# Reading a Helical Surface: Lessons from a Nanobody and a Carrier Domain

How does a small protein hold on to a surface that is greasy in one spot and charged in the next? The target here is a bacterial carrier domain, a member of a family that ferries intermediates between the enzymes of biosynthetic pathways. The site is mostly helical and chemically mixed: acidic side chains, small polar ones, exposed isoleucines and a lysine all lie within reach of one binder. A greasy group that suits an isoleucine may sit badly beside an aspartate, so each binder position has to be matched to its own neighbours.

The binder is a nanobody, which meets the target through three loops: CDR1, CDR2 and CDR3. Structures and binding effects alike come from computation; nobody has measured them.

Target sequence: MDDIYSNLLIIFSKVLKDENIELLPETTADDINGWDSLTNIRILVTIESEFNIKFNADEVSELKNIGELVENIKNKLN

Starting nanobody sequence: QVQLVESGGGLVQVGGSLRLSCVVSGSVSSFYPMGWYRQAPGKRREMVADITSGGLTLYAGSVKGRFTISRDNAKKTSYLQMNNVKPEDTGVYYCRLRSLASYWGQGTQVTVSS

The two are predicted to dock like this:
Amino acid sequence: MDDIYSNLLIIFSKVLKDENIELLPETTADDINGWDSLTNIRILVTIESEFNIKFNADEVSELKNIGELVENIKNKLN
Amino acid sequence: QVQLVESGGGLVQVGGSLRLSCVVSGSVSSFYPMGWYRQAPGKRREMVADITSGGLTLYAGSVKGRFTISRDNAKKTSYLQMNNVKPEDTGVYYCRLRSLASYWGQGTQVTVSS
């Protein structure tokens, strides 16, 4: 879990061009500057490539925060 | 216990090349990102490069295009290839394992001379 968060931090920092991002389980898009509908697509595609996983639209639309995103990633890596 | 050991530092001429290595030992996941940081005398430690477990790289603007970070997950090793070095690259270079605890190496000195 900790290693997934650590990789996500680098992904978000790269895509959003922001070195000051903090990712906590309760963190939402409203908490992170520059995370909009366009950058969300770029983040998800980058995550898919990084972890070699695929998201479907139903899964993504149900995710409320970073904690749910991390749990979804963890489940796909198993 | 987790240990990070840097090697490859030394004296290098302006415009030259140097390759740093960092080996991680101990019971720790190879899934963590790794990074390189540097500190010049009287300055704050600054990020040089990060690499995710899957190979995504992030560089400081001052080194982009000149330095390349890579990793060998089987060997638990990160490499920093430093090309076209400049006097401002002088400093102590630290390897980092990017867990919440943040493990650091002891540092290796790089000195760029004219």

Residues are numbered sequentially along each chain shown, not by an antibody scheme. On the target, D2, D3, S6, N7, I10, I11 and K14 line one side of the site, with T46 and E50 nearby. In the starting model, CDR1 lies near D2, D3 and N7, CDR2 reaches across I10, K14 and E50, and CDR3 approaches D2 and S6. Each trial below is compared with the incumbent, the best design so far.

## 1. F31S

What happens when F31S replaces a large aromatic side chain in CDR1 with a small polar one? The substitution is predicted to improve binding greatly, and it becomes the incumbent. The binder's F31 rests on the target's D3, F51 and L77, while its backbone hydrogen-bonds to N7. S31 gives up F51 and L77 but keeps the backbone bond and adds a hydrogen bond to D3. Elsewhere, the binder's L58 now reaches I10. A likely reason is that a small polar group suits the acidic D3 better than a greasy ring does.

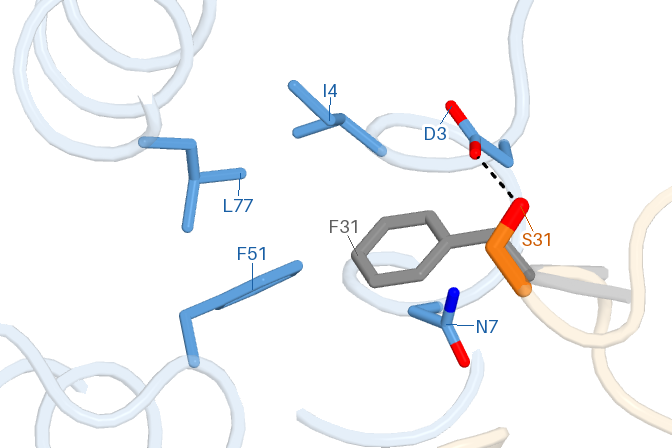
Close-up of F31S, with the old side chain in gray, the new one in orange and the target's D3, I4, N7, F51 and L77 in blue. These views use one predicted model apiece and draw its polar contacts as dashes; the text counts only contacts that most of the models share.

## 2. I51V

Can a CDR2 side chain be trimmed slightly, as in I51V, without consequence? The substitution is predicted to leave binding about unchanged, so the incumbent stays. Both the old isoleucine and the new valine only graze the target's I10. The two side chains are similarly greasy and differ little in size, which probably explains why so little changes.

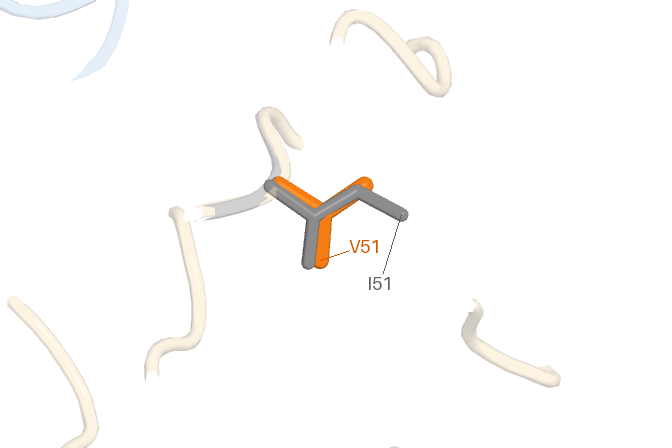
Close-up of I51V, where no target residue is close enough to be drawn.

## 3. S31N

If position 31 is polar, does it matter which polar residue it is? S31N tests a somewhat larger one. Binding is predicted to stay about the same, and S31 remains in the incumbent. N31 still touches the target's D3 and keeps its backbone hydrogen bond to N7, but the side-chain hydrogen bond to D3 is gone. That bond alone therefore seems not to decide the matter; being polar, uncharged and modest in size may count for more.

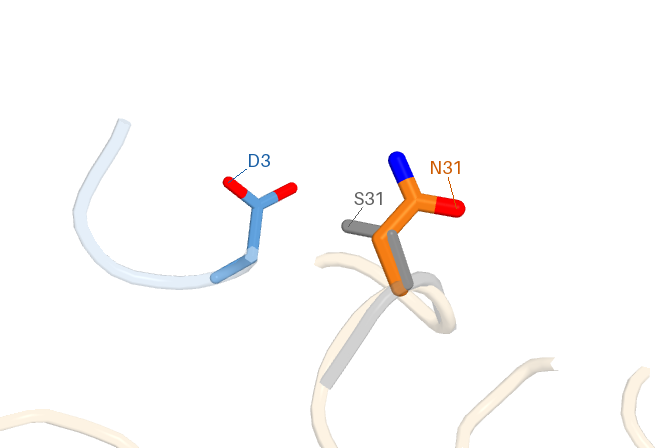
Close-up of S31N beside the target's D3.

## 4. L56V/R98H

What do L56V, a trim in CDR2, and R98H, a swap of one basic side chain for a smaller ring in CDR3, do together? The pair is predicted to improve binding, and both substitutions enter the incumbent. V56 lets go of the target's I11 but still covers K14 and T46. H98 keeps the backbone hydrogen bond to S6 that R98 made. Around them, the binder's T52 gains contact with N7, and L58 loses I10. The smaller valine may simply fit well against K14 and T46, but the two substitutions arrive together, so neither can claim the gain.

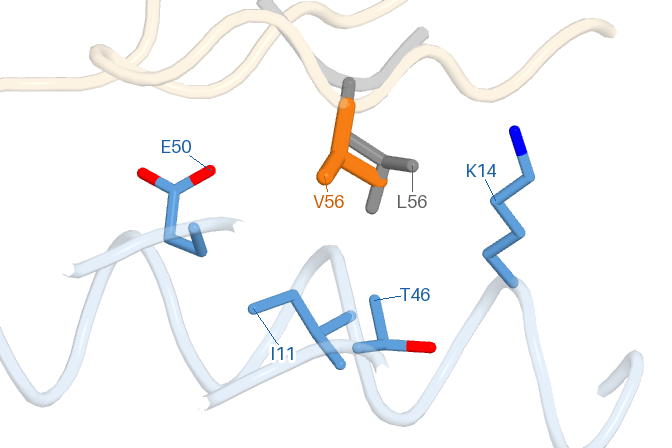
Close-up of L56V with the target's I11, K14, T46 and E50.

## 5. T52N

T52 sits in the middle of CDR2; can another small polar residue do its job, as in T52N? The substitution is predicted to impair binding severely, and the incumbent keeps its threonine. T52 lies against the target's N7, I10 and E50 and hydrogen-bonds to E50. With N52, the model cannot place the complex with confidence, so no new contacts can be read. One inference is that asparagine, though polar, lacks the methyl group that threonine can offer to the greasy I10.

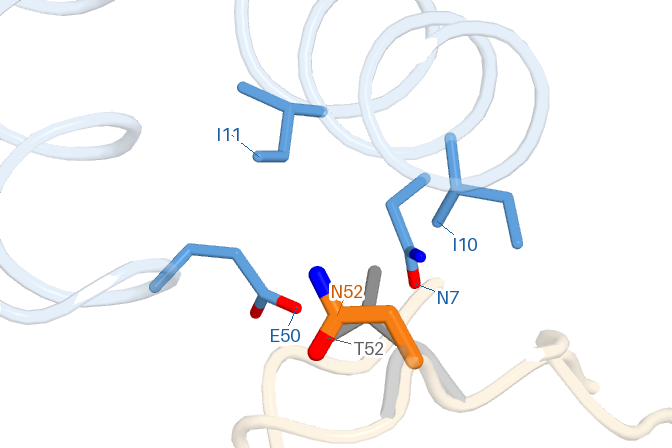
Close-up of T52N, the variant laid onto the earlier design's pose, with the target's N7, I10, I11 and E50.

## 6. S31F

What if the phenylalanine returns to CDR1, through S31F, now that CDR2 and CDR3 have changed around it? Binding is predicted to be much impaired, so S31 stays. F31 still lies against the target's D3 and keeps the backbone hydrogen bond to N7, but it cannot replace serine's side-chain hydrogen bond to D3. Since N31 also lacks that bond without apparent harm, the bulk and greasiness of the ring beside an acid are the likelier problem.

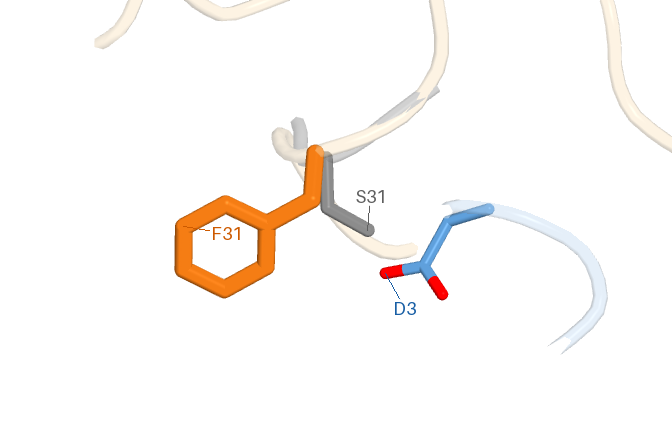
Close-up of S31F beside the target's D3.

## 7. T52P

Might a compact, greasier residue serve at position 52, as in T52P? The substitution is predicted to impair binding badly, and the incumbent is unchanged. The threonine it replaces touches the target's N7, I10 and E50 and also hydrogen-bonds to E50. The modelled complex with P52 is too uncertain to interpret. Proline's side chain has no hydroxyl and cannot make a hydrogen bond to E50, which plausibly accounts for part of the loss.

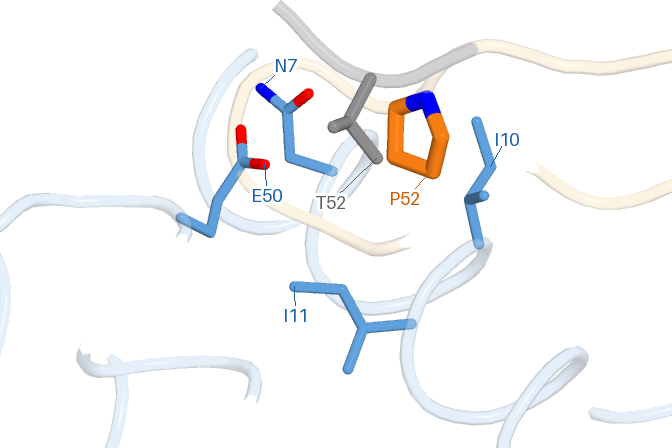
Close-up of T52P, the variant laid onto the earlier design's pose, with the target's N7, I10, I11 and E50.

## 8. Y32H/G54Y

What follows when one aromatic ring is exchanged in CDR1 and another is added in CDR2, by Y32H and G54Y? Together they are predicted to impair binding, and neither is carried forward. H32 keeps the target's D3 but loses the contact with D2 that Y32 had. Y54 retains glycine's backbone hydrogen bond to E50 and lays its ring against that residue, while the binder's S53 adds a backbone hydrogen bond to E50. The added contacts do not rescue the pair. The smaller ring's lost reach to D2 may contribute, but the trial cannot divide the blame.

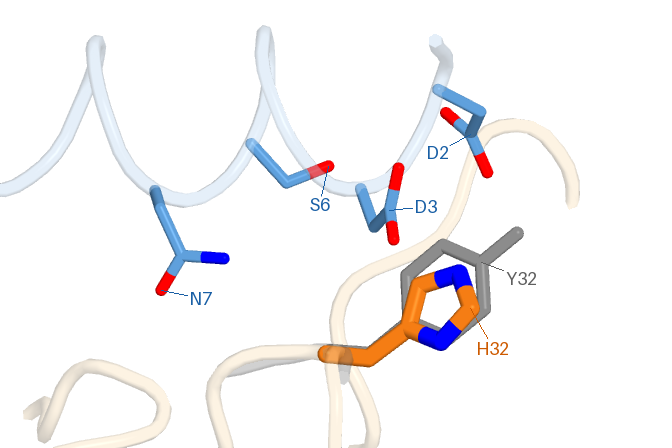
Close-up of Y32H with the target's D2, D3, S6 and N7.

## 9. G54T

G54 has no side chain at all; would a small polar one help it engage the target's E50, as in G54T? Binding is predicted to be severely impaired, so the glycine stays. Yet T54 looks productive on paper: it keeps the backbone hydrogen bond to E50, touches that residue, and adds side-chain hydrogen bonds to both its backbone and its side chain. Meanwhile, the neighbouring S53 loses its side-chain hydrogen bond to N7. Perhaps even a modest side chain is too large here, and new bonds do not repay the disturbance.

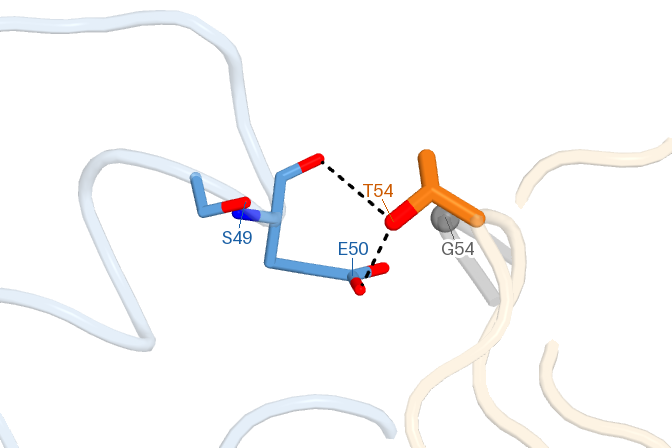
Close-up of G54T with the target's S49 and E50.

## 10. G54F

And if the side chain at position 54 is large and greasy, as in G54F? The substitution is predicted to impair binding greatly, leaving the incumbent in place. F54 keeps the backbone hydrogen bond to the target's E50 and rests its ring on the same residue. In CDR3, the binder's L100 also moves into contact with D2. More touching does not mean better predicted binding: a greasy ring is a poor match for an acid such as E50, which is a reasonable, if partial, explanation.

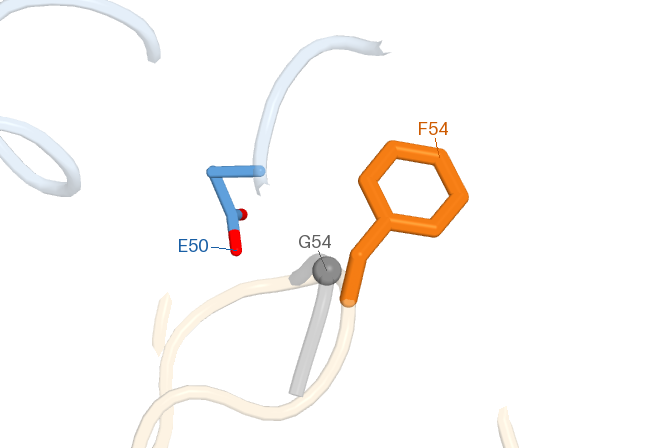
Close-up of G54F beside the target's E50.

## 11. V56E/T57Y

The binder's V56 lies near a lysine; what if V56E offers it an acid while T57Y enlarges the residue next door? The pair is predicted to impair binding severely, and the incumbent holds. V56 covers the target's K14 and T46, and T57 hydrogen-bonds to K14 through its backbone. Neither new residue can be placed reliably in the model. An acid facing a lysine sounds attractive, so opposite charge is evidently not enough in this pairing. The contacts do not say which substitution does the harm.

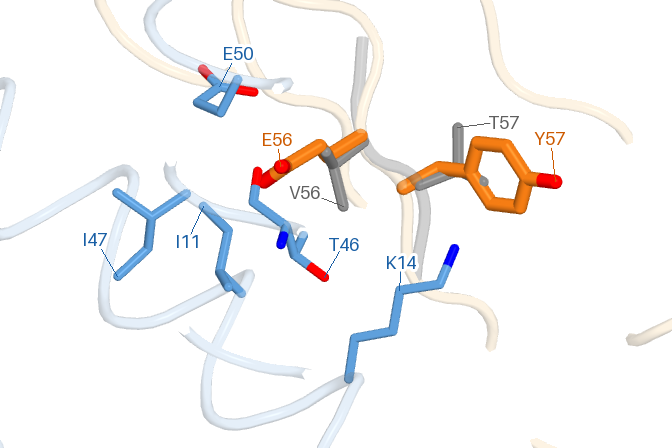
Close-up of V56E/T57Y, the variant laid onto the earlier design's pose, with the target's I11, K14, T46, I47 and E50.

## 12. G54P/L100F

What is the effect of G54P, a rigid residue in CDR2, combined with L100F, an aromatic one in CDR3? Binding is predicted to be far weaker, and both substitutions are dropped. In the incumbent, G54 and L100 each use their backbone, the first to hydrogen-bond to the target's E50 and the second to D2. The model gives no trustworthy arrangement for the double variant. Proline is much less flexible than glycine, which may matter, but the effects of P54 and F100 cannot be separated.

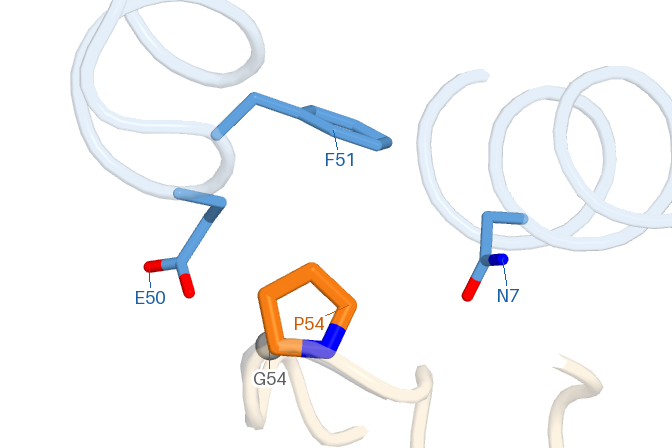
Close-up of G54P with the target's N7, E50 and F51.

## 13. S99I

Would a greasy residue at the edge of CDR3 find something to hold, as in S99I? The substitution is predicted to impair binding, so S99 remains. The serine only brushes the target's D2, and the isoleucine only brushes S6. Nearby, the binder's L100 comes to rest on D2, with no evident benefit. A plausible reason is that isoleucine brings greasy bulk to a polar corner of the target.

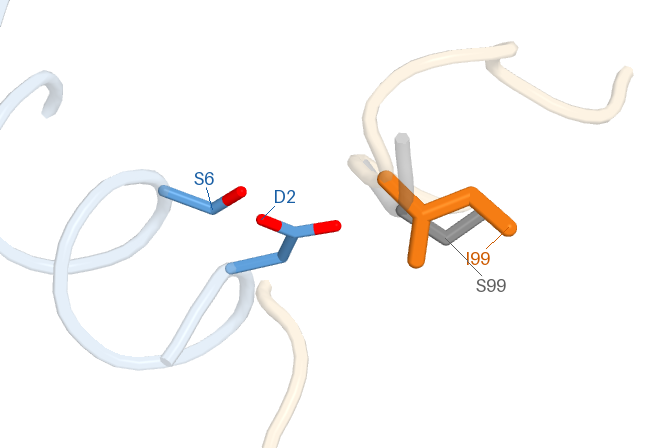
Close-up of S99I with the target's D2 and S6.

## 14. S31D

Position 31 has hosted serine, asparagine and phenylalanine; what about a charged residue, S31D? Binding is predicted to be greatly impaired, and serine is retained. S31 hydrogen-bonds to the target's D3 and, through its backbone, to N7. With D31, the modelled pose is not dependable. Here the chemistry offers a simple inference: a negative charge is placed close to the negative D3, with D2 nearby, and like charges repel.

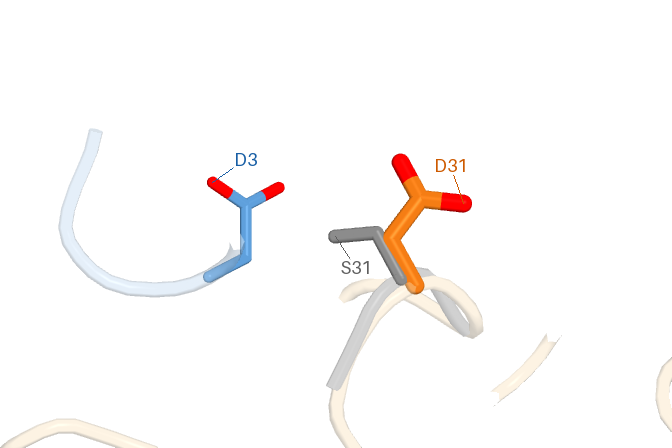
Close-up of S31D, the variant laid onto the earlier design's pose, beside the target's D3.

## 15. P33I

P33 touches a greasy residue of the target; can a different greasy side chain replace it, as in P33I? The substitution is predicted to impair binding severely, and the proline stays. P33 lies against the target's S6, N7 and I10. I33 yields no pose firm enough to compare. Greasiness alone evidently does not meet the need, and isoleucine's extra bulk may be unwelcome beside S6 and N7, though the contacts cannot confirm it.

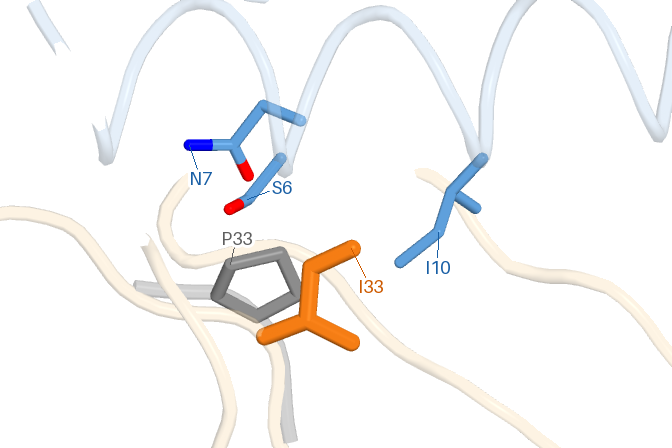
Close-up of P33I, the variant laid onto the earlier design's pose, with the target's S6, N7 and I10.

## 16. H98F

Does the ring at position 98 need to be polar, or will H98F do as well? The substitution is predicted to impair binding, so the histidine is kept. F98 makes the same backbone hydrogen bond to the target's S6, and the binder's L100 gains contact with D2. The listed contacts therefore do not explain the loss. Replacing a polar ring with a greasy one beside the polar S6 is a possible cause.

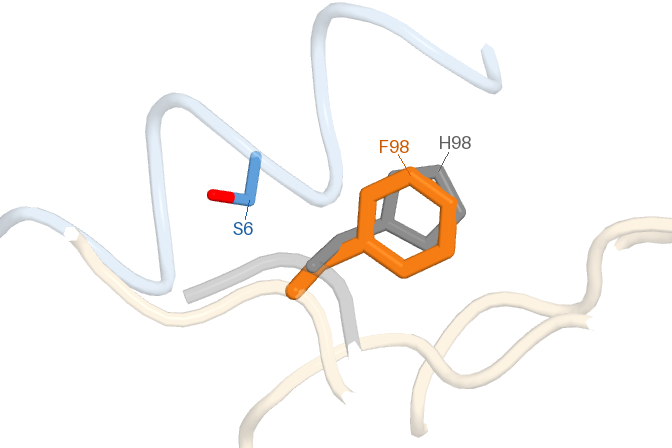
Close-up of H98F beside the target's S6.

## 17. L100G

What does the side chain of L100 contribute in CDR3, if L100G removes it altogether? The substitution is predicted to improve binding, and G100 joins the incumbent. L100 reaches the target's D2 through a backbone hydrogen bond, and G100 keeps exactly that. The leucine side chain makes no listed contact in the incumbent, so little is given up. Removing greasy bulk from beside an acid is probably the advantage.

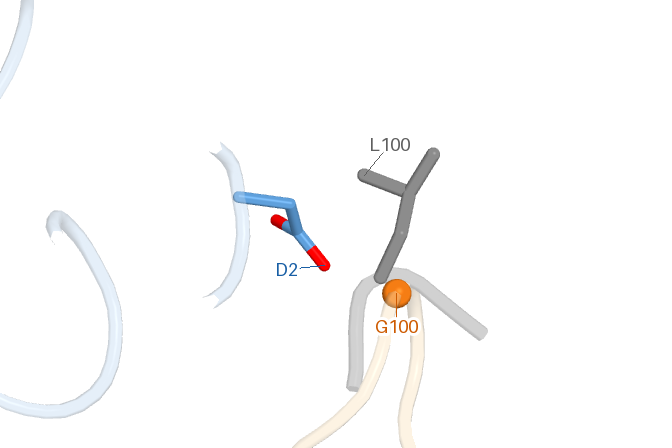
Close-up of L100G beside the target's D2.

## 18. T52D

Could an acid take over the hydrogen bonding at position 52, as in T52D? Binding is predicted to be severely impaired, and T52 stays in the incumbent. The threonine touches the target's N7, I10 and E50 and hydrogen-bonds to E50. With D52, the model settles on no reliable pose. An aspartate here would set one negative charge near another, E50, so repulsion is the natural inference.

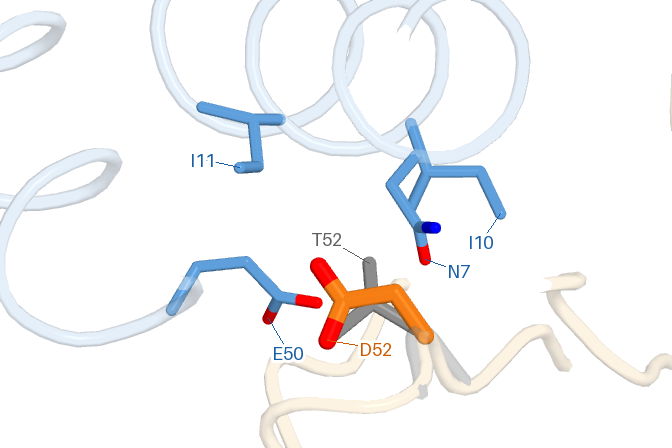
Close-up of T52D, the variant laid onto the earlier design's pose, with the target's N7, I10, I11 and E50.

## What does this target want from a binder?

The overall best design carries F31S/L56V/R98H/L100G, and it is predicted to bind far better than the starting nanobody.

Final nanobody sequence: QVQLVESGGGLVQVGGSLRLSCVVSGSVSSSYPMGWYRQAPGKRREMVADITSGGVTLYAGSVKGRFTISRDNAKKTSYLQMNNVKPEDTGVYYCRLHSGASYWGQGTQVTVSS

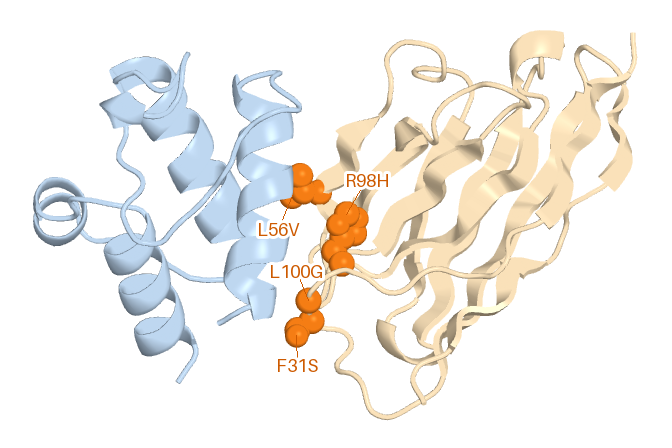
The whole final complex, with the target in pale blue, the binder in pale orange and the side chains that differ from the start as orange spheres.

Beside the acidic D2 and D3, the predictions favor a small or modest, uncharged polar residue at binder position 31. Serine and asparagine fare alike; phenylalanine and aspartate do not. Position 100 is favored as glycine, whose backbone still reaches D2. Y32 also touches D2 and D3, but its one replacement came paired with another, so its own importance stays open.

At the centre, T52 is the most exacting position tested. It meets greasy I10 and acidic E50 at once, and the predictions favor threonine over asparagine, proline or aspartate. P33, which covers S6, N7 and I10, is favored over isoleucine.

Near E50, the predictions favor leaving position 54 as glycine, bonding through its backbone. Threonine and phenylalanine each do harm there, even while adding contacts; tyrosine and proline were tried only in losing pairs. Near K14 and T46, a compact greasy residue such as V56 belongs to the best design, but its benefit was never separated from that of R98H. At position 98, histidine is favored over phenylalanine, and at 99, serine over isoleucine.

What should a designer avoid? The predictions speak against acids near D3 and E50, greasy bulk near the polar and acidic residues, and the assumption that another contact is always a gain. On this surface, the fit of each side chain to its neighbours appears to matter more than how much it touches.